# Nanobody variants against a DRBM domain-containing protein

The target was a DRBM domain-containing protein from Clupeocephala, possibly one domain of a longer chain, and the binder was a nanobody of 118 residues. DRBM stands for double-stranded RNA-binding motif.

Target sequence: NEELPLLSAPPQVLKESGPPHMKSFLTRVSVGEFSAEGEGNSKKLSKKRAALSILQDLKKLPFTPLPRLNSPRPPTSR

Starting nanobody: QVQLVETGGGLVQPGGSLKLSCAASGSISSFDLTGWYRQAPGKQRELVATMLDDGTTLSEDSVKGRFTISRDNAKNTVYLQMNSLKPEDTAVYYCNALGLSYYTALYWGQGTQVTVSS

In silico complex, binder last:
């Protein structure tokens, strides 16, 4: 078996605010059941800051792939 | 799929040095974060050092000035240079990589043992 990477929803820009020369972006990153948000003056920086905020939560995740909660679920039970 | 393989661990005397390598099976430059964590017996896994895609590094206070994270994109390898090692640095060291481009993807290595014996 090939070891699968942990996959979850792509980063999501939640909010864009401020005047044109001082734009602020709020981005959410989700890994397993954890999420974190970051704010920056570009989408790239807000994503980076969100990723930095989740670093401490990554240590709480198992060595193996993340729990199924943020994986797409096949229609199995109904 | 990306695999991460750590090497360079071993037994070292206090005050000694080691350089860990984390070889990736894919392009390491495609990750937004790469880093090193460690877990000592009976303790929780902790962050040691992280490198951002722009080359910026962050290190935990307990290792600042002693450990340096670096990378070689041509070899798809991340390094952890560990100097002035102490018995408290004894742990299994894990590298990881977090990609955020299209999907959020987190990869972990399987770890390499570092033992600092007094």
């Amino acid at each position: 078996n090939e070891e699968l990477p942990l996959l979850s929803a792509p980063p999501q820009v939640l909010k864009e605010s401020g005047p044109p020369h001082m734009k602020s972006f709020l981005t959410r990153v989700s890994v397993g059941e954890f999420s974190a948000e970051g704010e920056g003056n570009s989408k790239k920086l807000s994503k980076k800051r969100a990723a930095l905020s989740i670093l401490q939560d990554l240590k709480k995740l198992p060595f193996t792939p993340l729990p199924r909660l943020n994986s797409p679920r096949p229609p199995t039970s109904r | 799929q990306v695999q991460l393989v750590e090497t360079g661990g071993g037994l070292v005397q206090p005050g000694g040095s080691l350089k860990l390598s984390c070889a990736a099976s894919g392009s390491i430059s495609s990750f937004d974060l790469t880093g090193w964590y460690r877990q000592a017996p009976g303790k929780q896994r902790e962050l040691v050092a992280t490198m951002l895609d722009d080359g910026t590094t962050l290190s935990e206070d307990s290792v600042k000035g002693r450990f340096t994270i670096s990378r070689d994109n041509a070899k798809n390898t991340v390094y952890l240079q560990m100097n002035s090692l102490k018995p408290e640095d004894t742990a299994v060291y894990y590298c990881n990589a977090l990609g955020l481009s299209y999907y959020t993807a987190l990869y972990w290595g399987q770890g390499t043992q570092v033992t600092v014996s007094s």

Everything below is computed: a structure prediction model supplied the poses and the verdicts alike, and no assay was run.

The modelled site combined a helical face of the target, a strand and two loops. The helix offered greasy residues (A51, L52, L55, L58) beside positively charged lysines (K47, K48). Next to it lay V29 and V31 on the strand, S8, A9 and P11 in one loop, and F63 in another.

In the starting pose, the nanobody's L33 (CDR1) packed on target A51 and L55, while its D32 and D54 formed salt bridges with target K47 and K48. From CDR3, L100 packed on target P11 and V29, T104 hydrogen-bonded with the backbone of S8 and A9, and L106 rested on L58. In each paragraph below, "the parent" is the best design so far.

1. The first variant carried two CDR3 swaps, S to I at position 101 and Y to A at position 107. Predicted affinity fell, so the parent was kept. Neither original residue had a steady contact with the target, and the variant's own pose was too uncertain to read. The contacts therefore do not explain the drop.

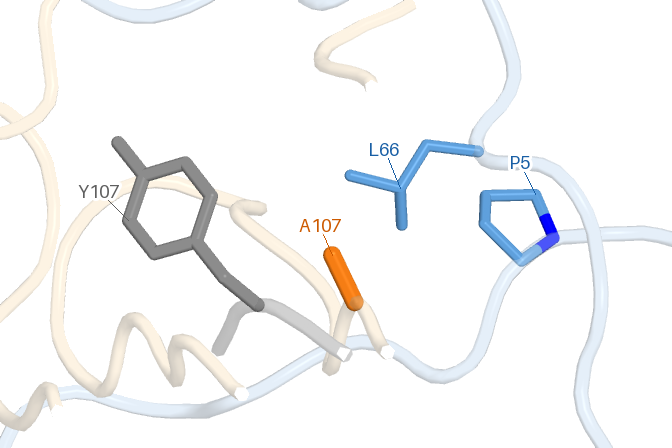
Y to A at position 107 near target residues P5 and L66; the old side chain is gray, the new one orange and the target blue. Here and below, any dashes link polar atoms that lie close in one sampled model; the text goes by what most predictions agree on, which may be fewer bonds.

2. The next swap was L to F at position 33, in CDR1. Predicted affinity rose, and this variant became the parent. L33 had packed on target A51 and L55; F33 reached K48 and L52 as well. The pose shifted, bringing the binder's L98 onto target L55 and giving R45 a hydrogen bond to the backbone of L61. A likely reason is that the larger aromatic ring covered more of the greasy helix.

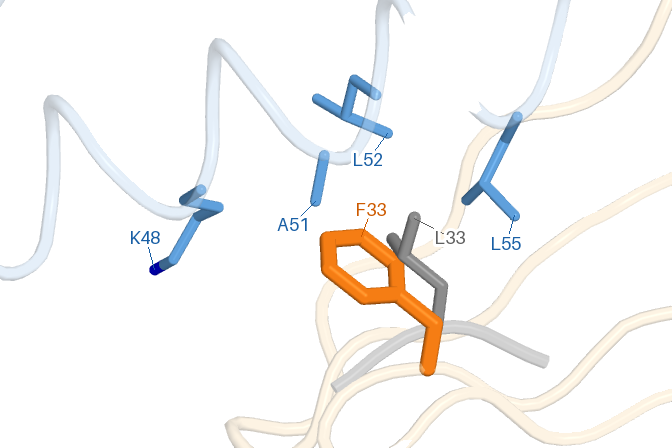
L to F at position 33, with target residues K48, A51, L52 and L55.

3. Two CDR3 swaps came together here: Y to F at position 102 and L to S at position 106. The variant underperformed its parent in silico by a wide margin and was dropped. In the parent, Y102 only grazed target P10, whereas L106 paired backbone to backbone with L6 and packed on L6 and V31. No reliable pose showed what replaced them. Small, polar serine probably suited that greasy spot poorly, though the pair was never separated.

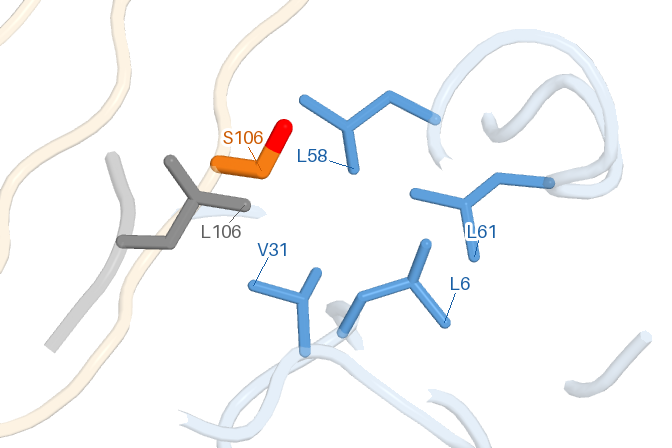
L to S at position 106, with target residues L6, V31, L58 and L61.

4. This variant combined L to I at position 98 with Y to V at position 102, both in CDR3. It is expected to reduce affinity strongly, and the parent stayed in place. The parent's L98 packed on target L55, and its Y102 lightly touched P10. The new pose could not be trusted, so the contacts give no reason and do not show which swap mattered.

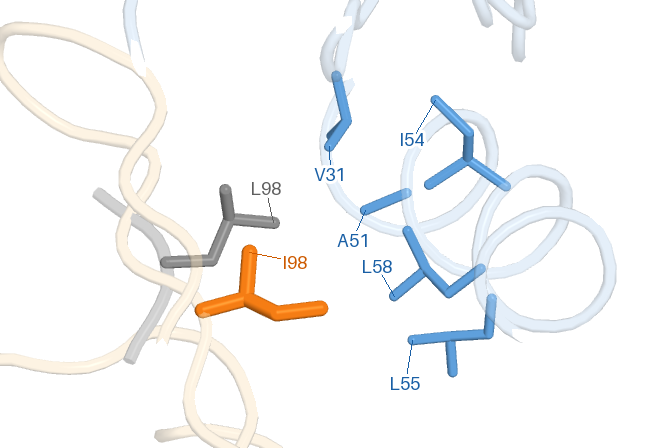
L to I at position 98, with target residues V31, A51, I54, L55 and L58.

5. Next came F to D at position 33 together with Y to W at position 103. Predicted affinity was far lower, and neither swap was carried forward. F33 had packed on target K48, A51, L52 and L55, and Y103 on L7. The variant's placement was too unsure to interpret. A negative charge among greasy residues is a plausible cause, but the tryptophan may have contributed.

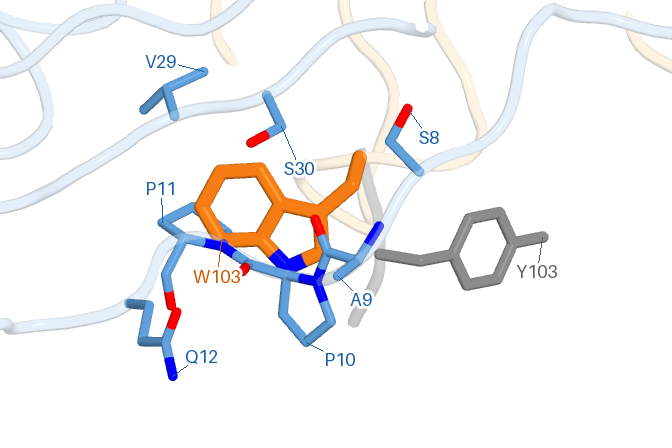
Y to W at position 103, laid onto the earlier design's pose, with target residues S8, A9, P10, P11, Q12, V29 and S30.

6. A single CDR3 swap followed, T to W at position 104. Predicted affinity fell, and the parent was retained. T104 had paired with the backbone of target S8, and its side chain had hydrogen-bonded to the backbone of S30. W104 packed on P10 instead, the pose shifted, and the neighboring L106 lost its backbone pairing with L6. Tryptophan was probably too bulky for this closely paired stretch.

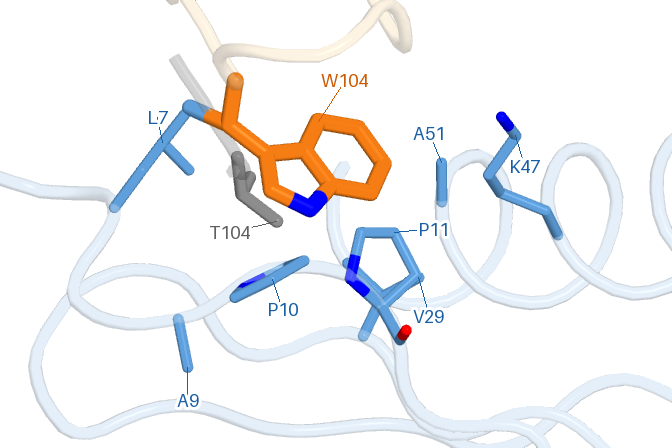
T to W at position 104, with target residues L7, A9, P10, P11, V29, K47 and A51.

7. The swap here was L to Q at position 106, on its own. It is expected to reduce affinity by a large amount, so L106 remained. That leucine paired with the backbone of target L6 and packed on L6 and V31. Glutamine's contacts could not be read with confidence, but its polar side chain was likely a poor match for greasy neighbors.

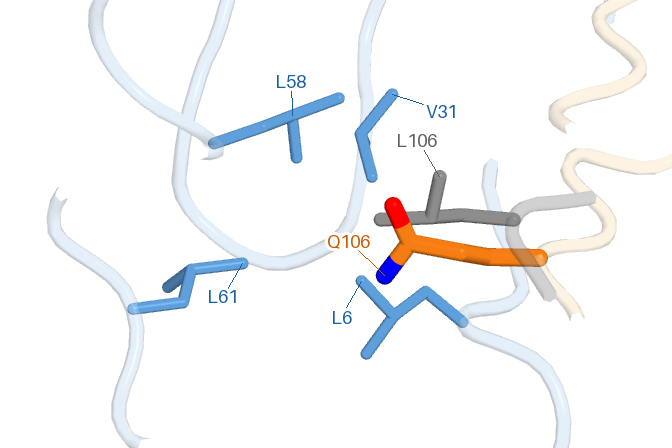
L to Q at position 106, with target residues L6, V31, L58 and L61.

8. Two swaps were made at once, L to I at position 58 in CDR2 and L to M at position 100 in CDR3. The variant outperformed its parent in silico, and both swaps were carried forward. I58 still packed on target L52, as L58 had. L100 had touched P11 and K47; M100 packed on P11, V29, K47 and A51, and its backbone hydrogen-bonded to K47. Methionine's long, flexible side chain may have helped it reach more of the surface, although the pair shares the credit.

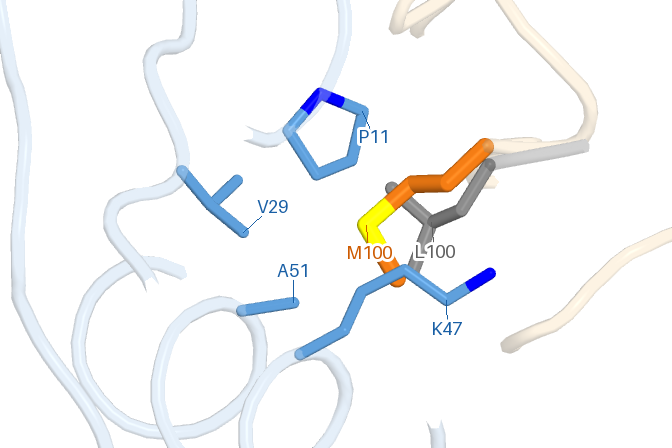
L to M at position 100, the old binder laid onto the new pose, with target residues P11, V29, K47 and A51.

9. This variant tested F to Y at position 33. Predicted affinity dropped sharply, and F33 was kept. Y33 still packed on target A51 and L55 but lost K48 and L52. Elsewhere, the binder's D53 lost its salt bridge with K48, and M100 its backbone hydrogen bond to K47. Tyrosine is phenylalanine plus a hydroxyl, so the added polar group was probably unwelcome against the greasy helix.

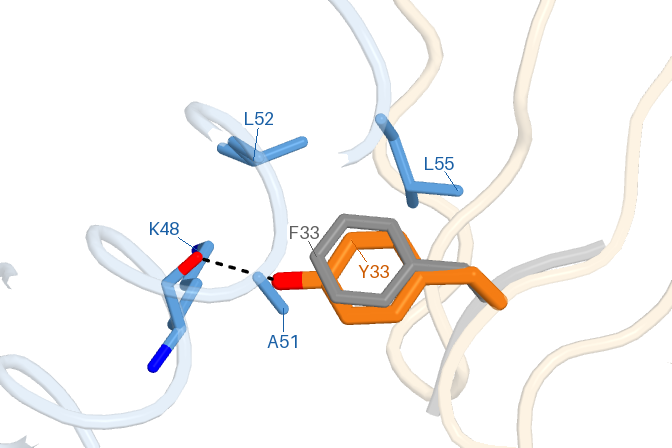
F to Y at position 33, with target residues K48, A51, L52 and L55.

10. At position 104, T was swapped to A. The variant fell far behind its parent in silico and was set aside. T104 had paired with the backbone of target S8, packed on S8 and hydrogen-bonded through its side chain to the backbone of A9. A104 made only faint contact with L6, S8, S30 and V31, and L106 lost its backbone pairing with L6. Alanine was probably too small to fill the space.

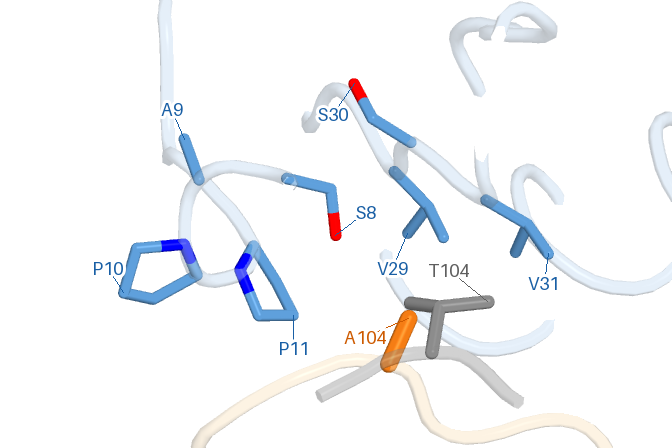
T to A at position 104, with target residues S8, A9, P10, P11, V29, S30 and V31.

11. The next pair was Y to V at position 102 and Y to E at position 107. Predicted affinity was much lower, and the parent stood. Y102 had packed on target P10, which V102 scarcely reached; Y107 had packed on P5, where E107 found no steady partner. The binder's D54 gained a salt bridge with K48, evidently without making up the loss. Both swaps removed an aromatic ring from beside a proline, a plausible joint cause.

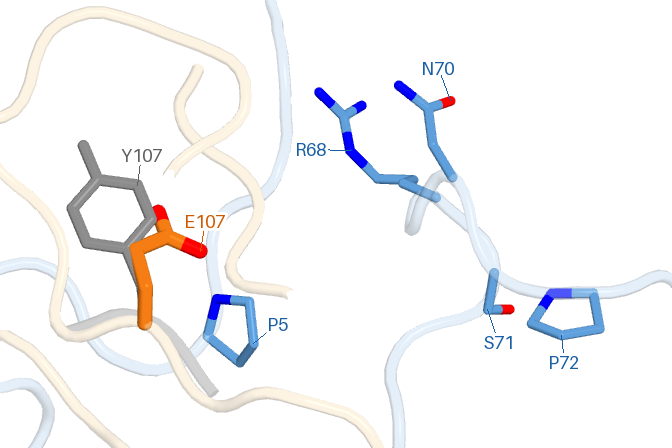
Y to E at position 107, with target residues P5, R68, N70, S71 and P72.

12. Position 103 was then swapped from Y to H. Predicted affinity came out lower, and Y103 stayed. The side chain moved from target P10 to L7. The binder's D32 and D54 gained salt bridges with K47 and K48, while M100 lost its backbone hydrogen bond to K47. With charged contacts gained and the ranking still down, the contacts do not account for this result.

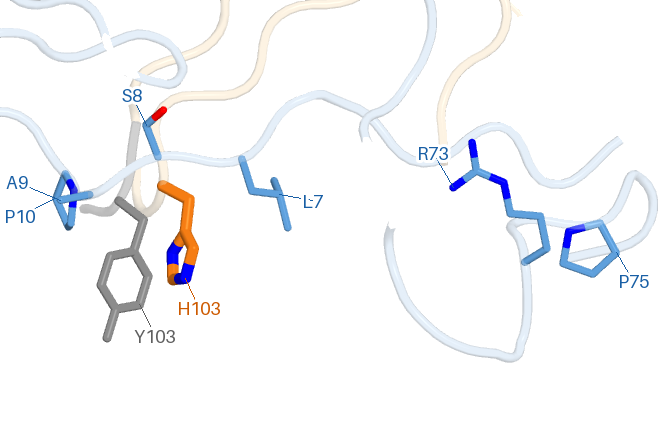
Y to H at position 103, with target residues L7, S8, A9, P10, R73 and P75.

13. Two CDR2 swaps were paired, D to N at position 53 and I to V at position 58. Together they are expected to reduce affinity, and neither was adopted. D53 had formed a salt bridge with target K48; N53 had no steady contact. V58 still packed on L52, as I58 had. D54 picked up a salt bridge with K48, but L106 lost its backbone pairing with L6. Loss of a negative charge near the lysines may have hurt, though the smaller valine cannot be excluded.

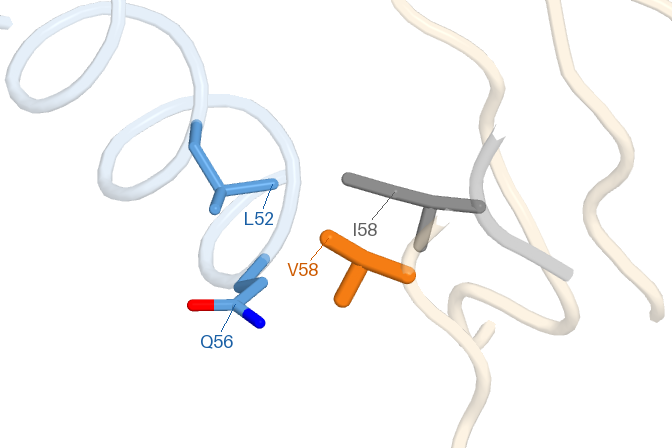
I to V at position 58, with target residues L52 and Q56.

14. The swap was F to S at position 33. Predicted affinity fell steeply, and the parent was unchanged. F33 had packed on target K48, A51, L52 and L55, while S33 merely brushed L55. The pose shifted: D32 gained a salt bridge with K47, but D53 lost its own with K48. A small polar side chain probably left the greasy helix largely uncovered.

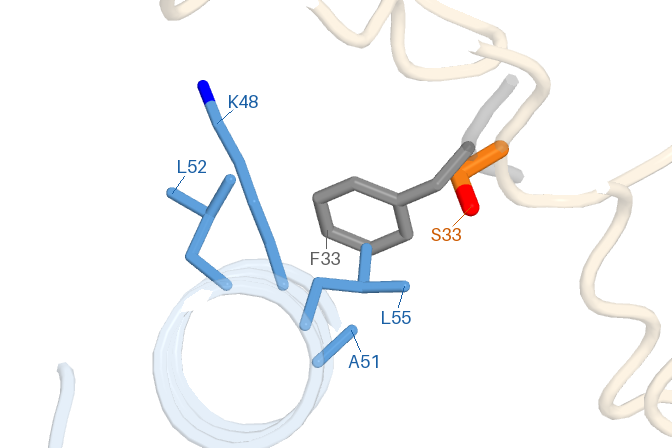
F to S at position 33, with target residues K48, A51, L52 and L55.

15. This variant joined T to S at position 104 with Y to H at position 107. It trailed its parent in silico by a wide margin and was not kept. S104 held its backbone pairing with target S8, but its side chain hydrogen-bonded to the backbone of S30 instead of A9, and the packing on S8 was gone. H107 packed on P5, as Y107 had. Serine lacks threonine's methyl group, which may have mattered, but the two swaps were not separated.

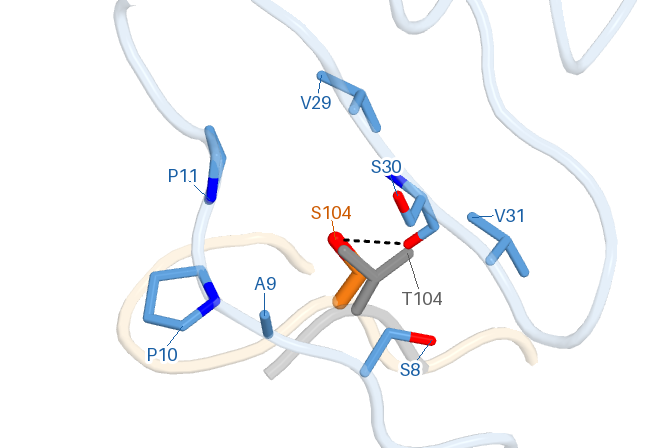
T to S at position 104, with target residues S8, A9, P10, P11, V29, S30 and V31.

16. Here L to D at position 52 in CDR2 was combined with Y to P at position 102 in CDR3. Predicted affinity was higher, and the variant became the new parent. L52 had only skimmed target K48; D52 packed on it and formed a salt bridge. D32 also bridged to K47, and D54 to K44 and K48. P102 touched P10 only lightly, where Y102 had packed. Added negative charge facing lysines is the likelier source of the gain, but the pair was not split.

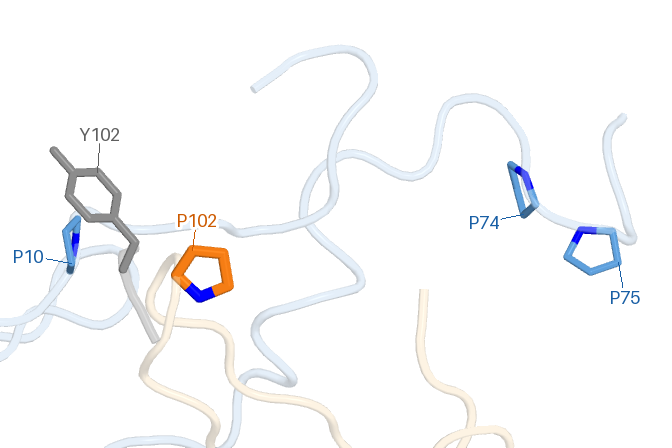
Y to P at position 102, with target residues P10, P74 and P75.

17. The two swaps were F to L at position 33 and L to F at position 106. Predicted affinity was far lower, and both were rejected. L33 kept target A51 and L52 but lost K48 and L55. F106 packed on V31, L55 and L58, more than L106 had touched. The pose shifted, and Y37 lost its hydrogen bond to the backbone of L55. The smaller, non-aromatic side chain at 33 may have cost more than the ring at 106 returned, but the pair leaves this open.

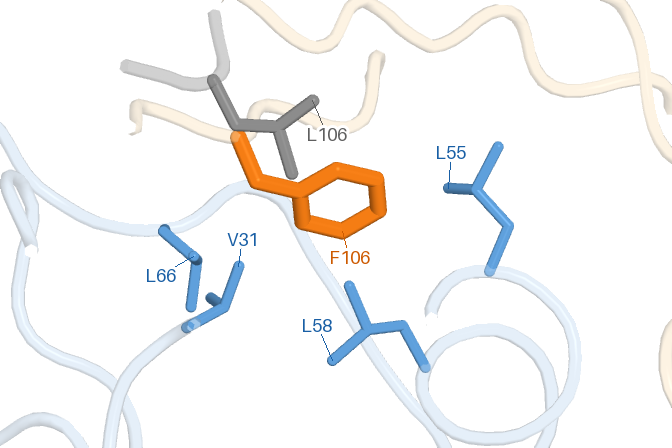
L to F at position 106, with target residues V31, L55, L58 and L66.

18. Position 103 was swapped from Y to R. Predicted affinity was essentially unchanged, and the parent was kept. The side chain left target P10 and packed on L7, the same move histidine had made with a poorer result. Contact with L7 therefore does not by itself decide the outcome.

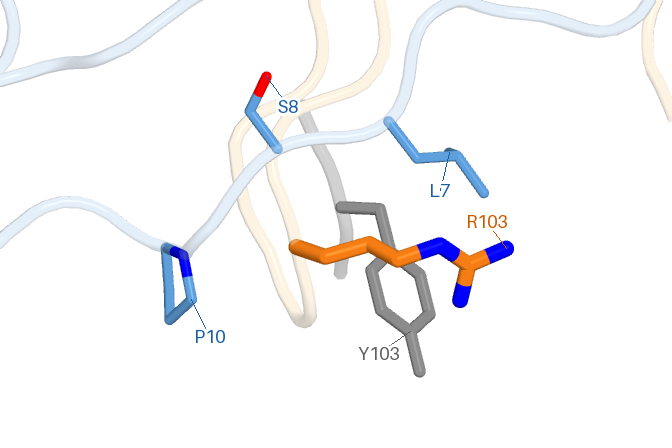
Y to R at position 103, with target residues L7, S8 and P10.

19. The last variant paired Y to D at position 103 with T to V at position 104. It ranked level with its parent in silico, which remained in place. D103 packed on target S8 and A9 instead of P10. V104 lost the side-chain hydrogen bond but kept backbone hydrogen bonds, now to S8 and A9, and packed on P11 and V29. Valine is close to threonine in size, which may be why the swap was tolerated.

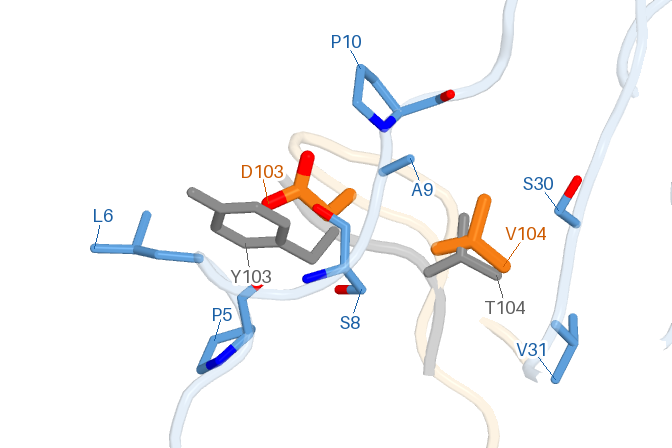
T to V at position 104 and Y to D at position 103, with target residues P5, L6, S8, A9, P10, S30 and V31.

The best design was thus the variant from paragraph 16, carrying F33, D52, I58, M100 and P102. It ranked far better than the starting nanobody, with a predicted interface of moderate confidence.

Final design: QVQLVETGGGLVQPGGSLKLSCAASGSISSFDFTGWYRQAPGKQRELVATMDDDGTTISEDSVKGRFTISRDNAKNTVYLQMNSLKPEDTAVYYCNALGMSPYTALYWGQGTQVTVSS

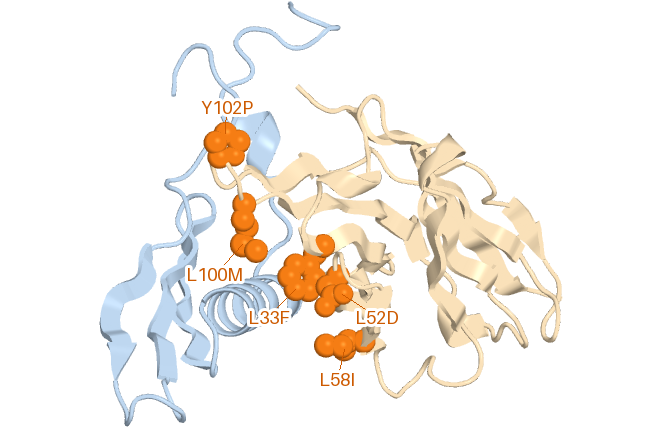
The whole final complex, with the target pale blue, the binder pale orange and the side chains that differ from the start as orange spheres.

What this target wants from a binder, as far as the predictions favor anything, begins at position 33. Phenylalanine was preferred there, against the helical patch of K48, A51, L52 and L55. Tyrosine and serine alone were much worse, as were aspartate and leucine in pairs. The spot seems to call for a large, purely greasy ring.

Near the lysines K44, K47 and K48, the predictions favor acidic side chains at binder positions 32, 52, 53 and 54. The evidence at 52 and 53 comes from paired swaps, and 32 and 54 were never varied.

In CDR3, position 104 favors a medium-sized side chain that keeps backbone hydrogen bonds with the S8 and A9 loop. Threonine served, and valine held level in a pair; alanine, serine (in a pair) and tryptophan did not. Position 106 favors leucine beside V31, and polar replacements are best avoided. Methionine at 100 and isoleucine at 58 arrived together, so their separate worth is unknown.

Position 103 looks more forgiving, since arginine matched tyrosine, though histidine did not. At 107, every replacement of tyrosine came in a losing pair, so keeping it is the cautious choice. Above all, the predictions warn against putting polar groups on the greasy helix or giving up negative charge beside the lysines.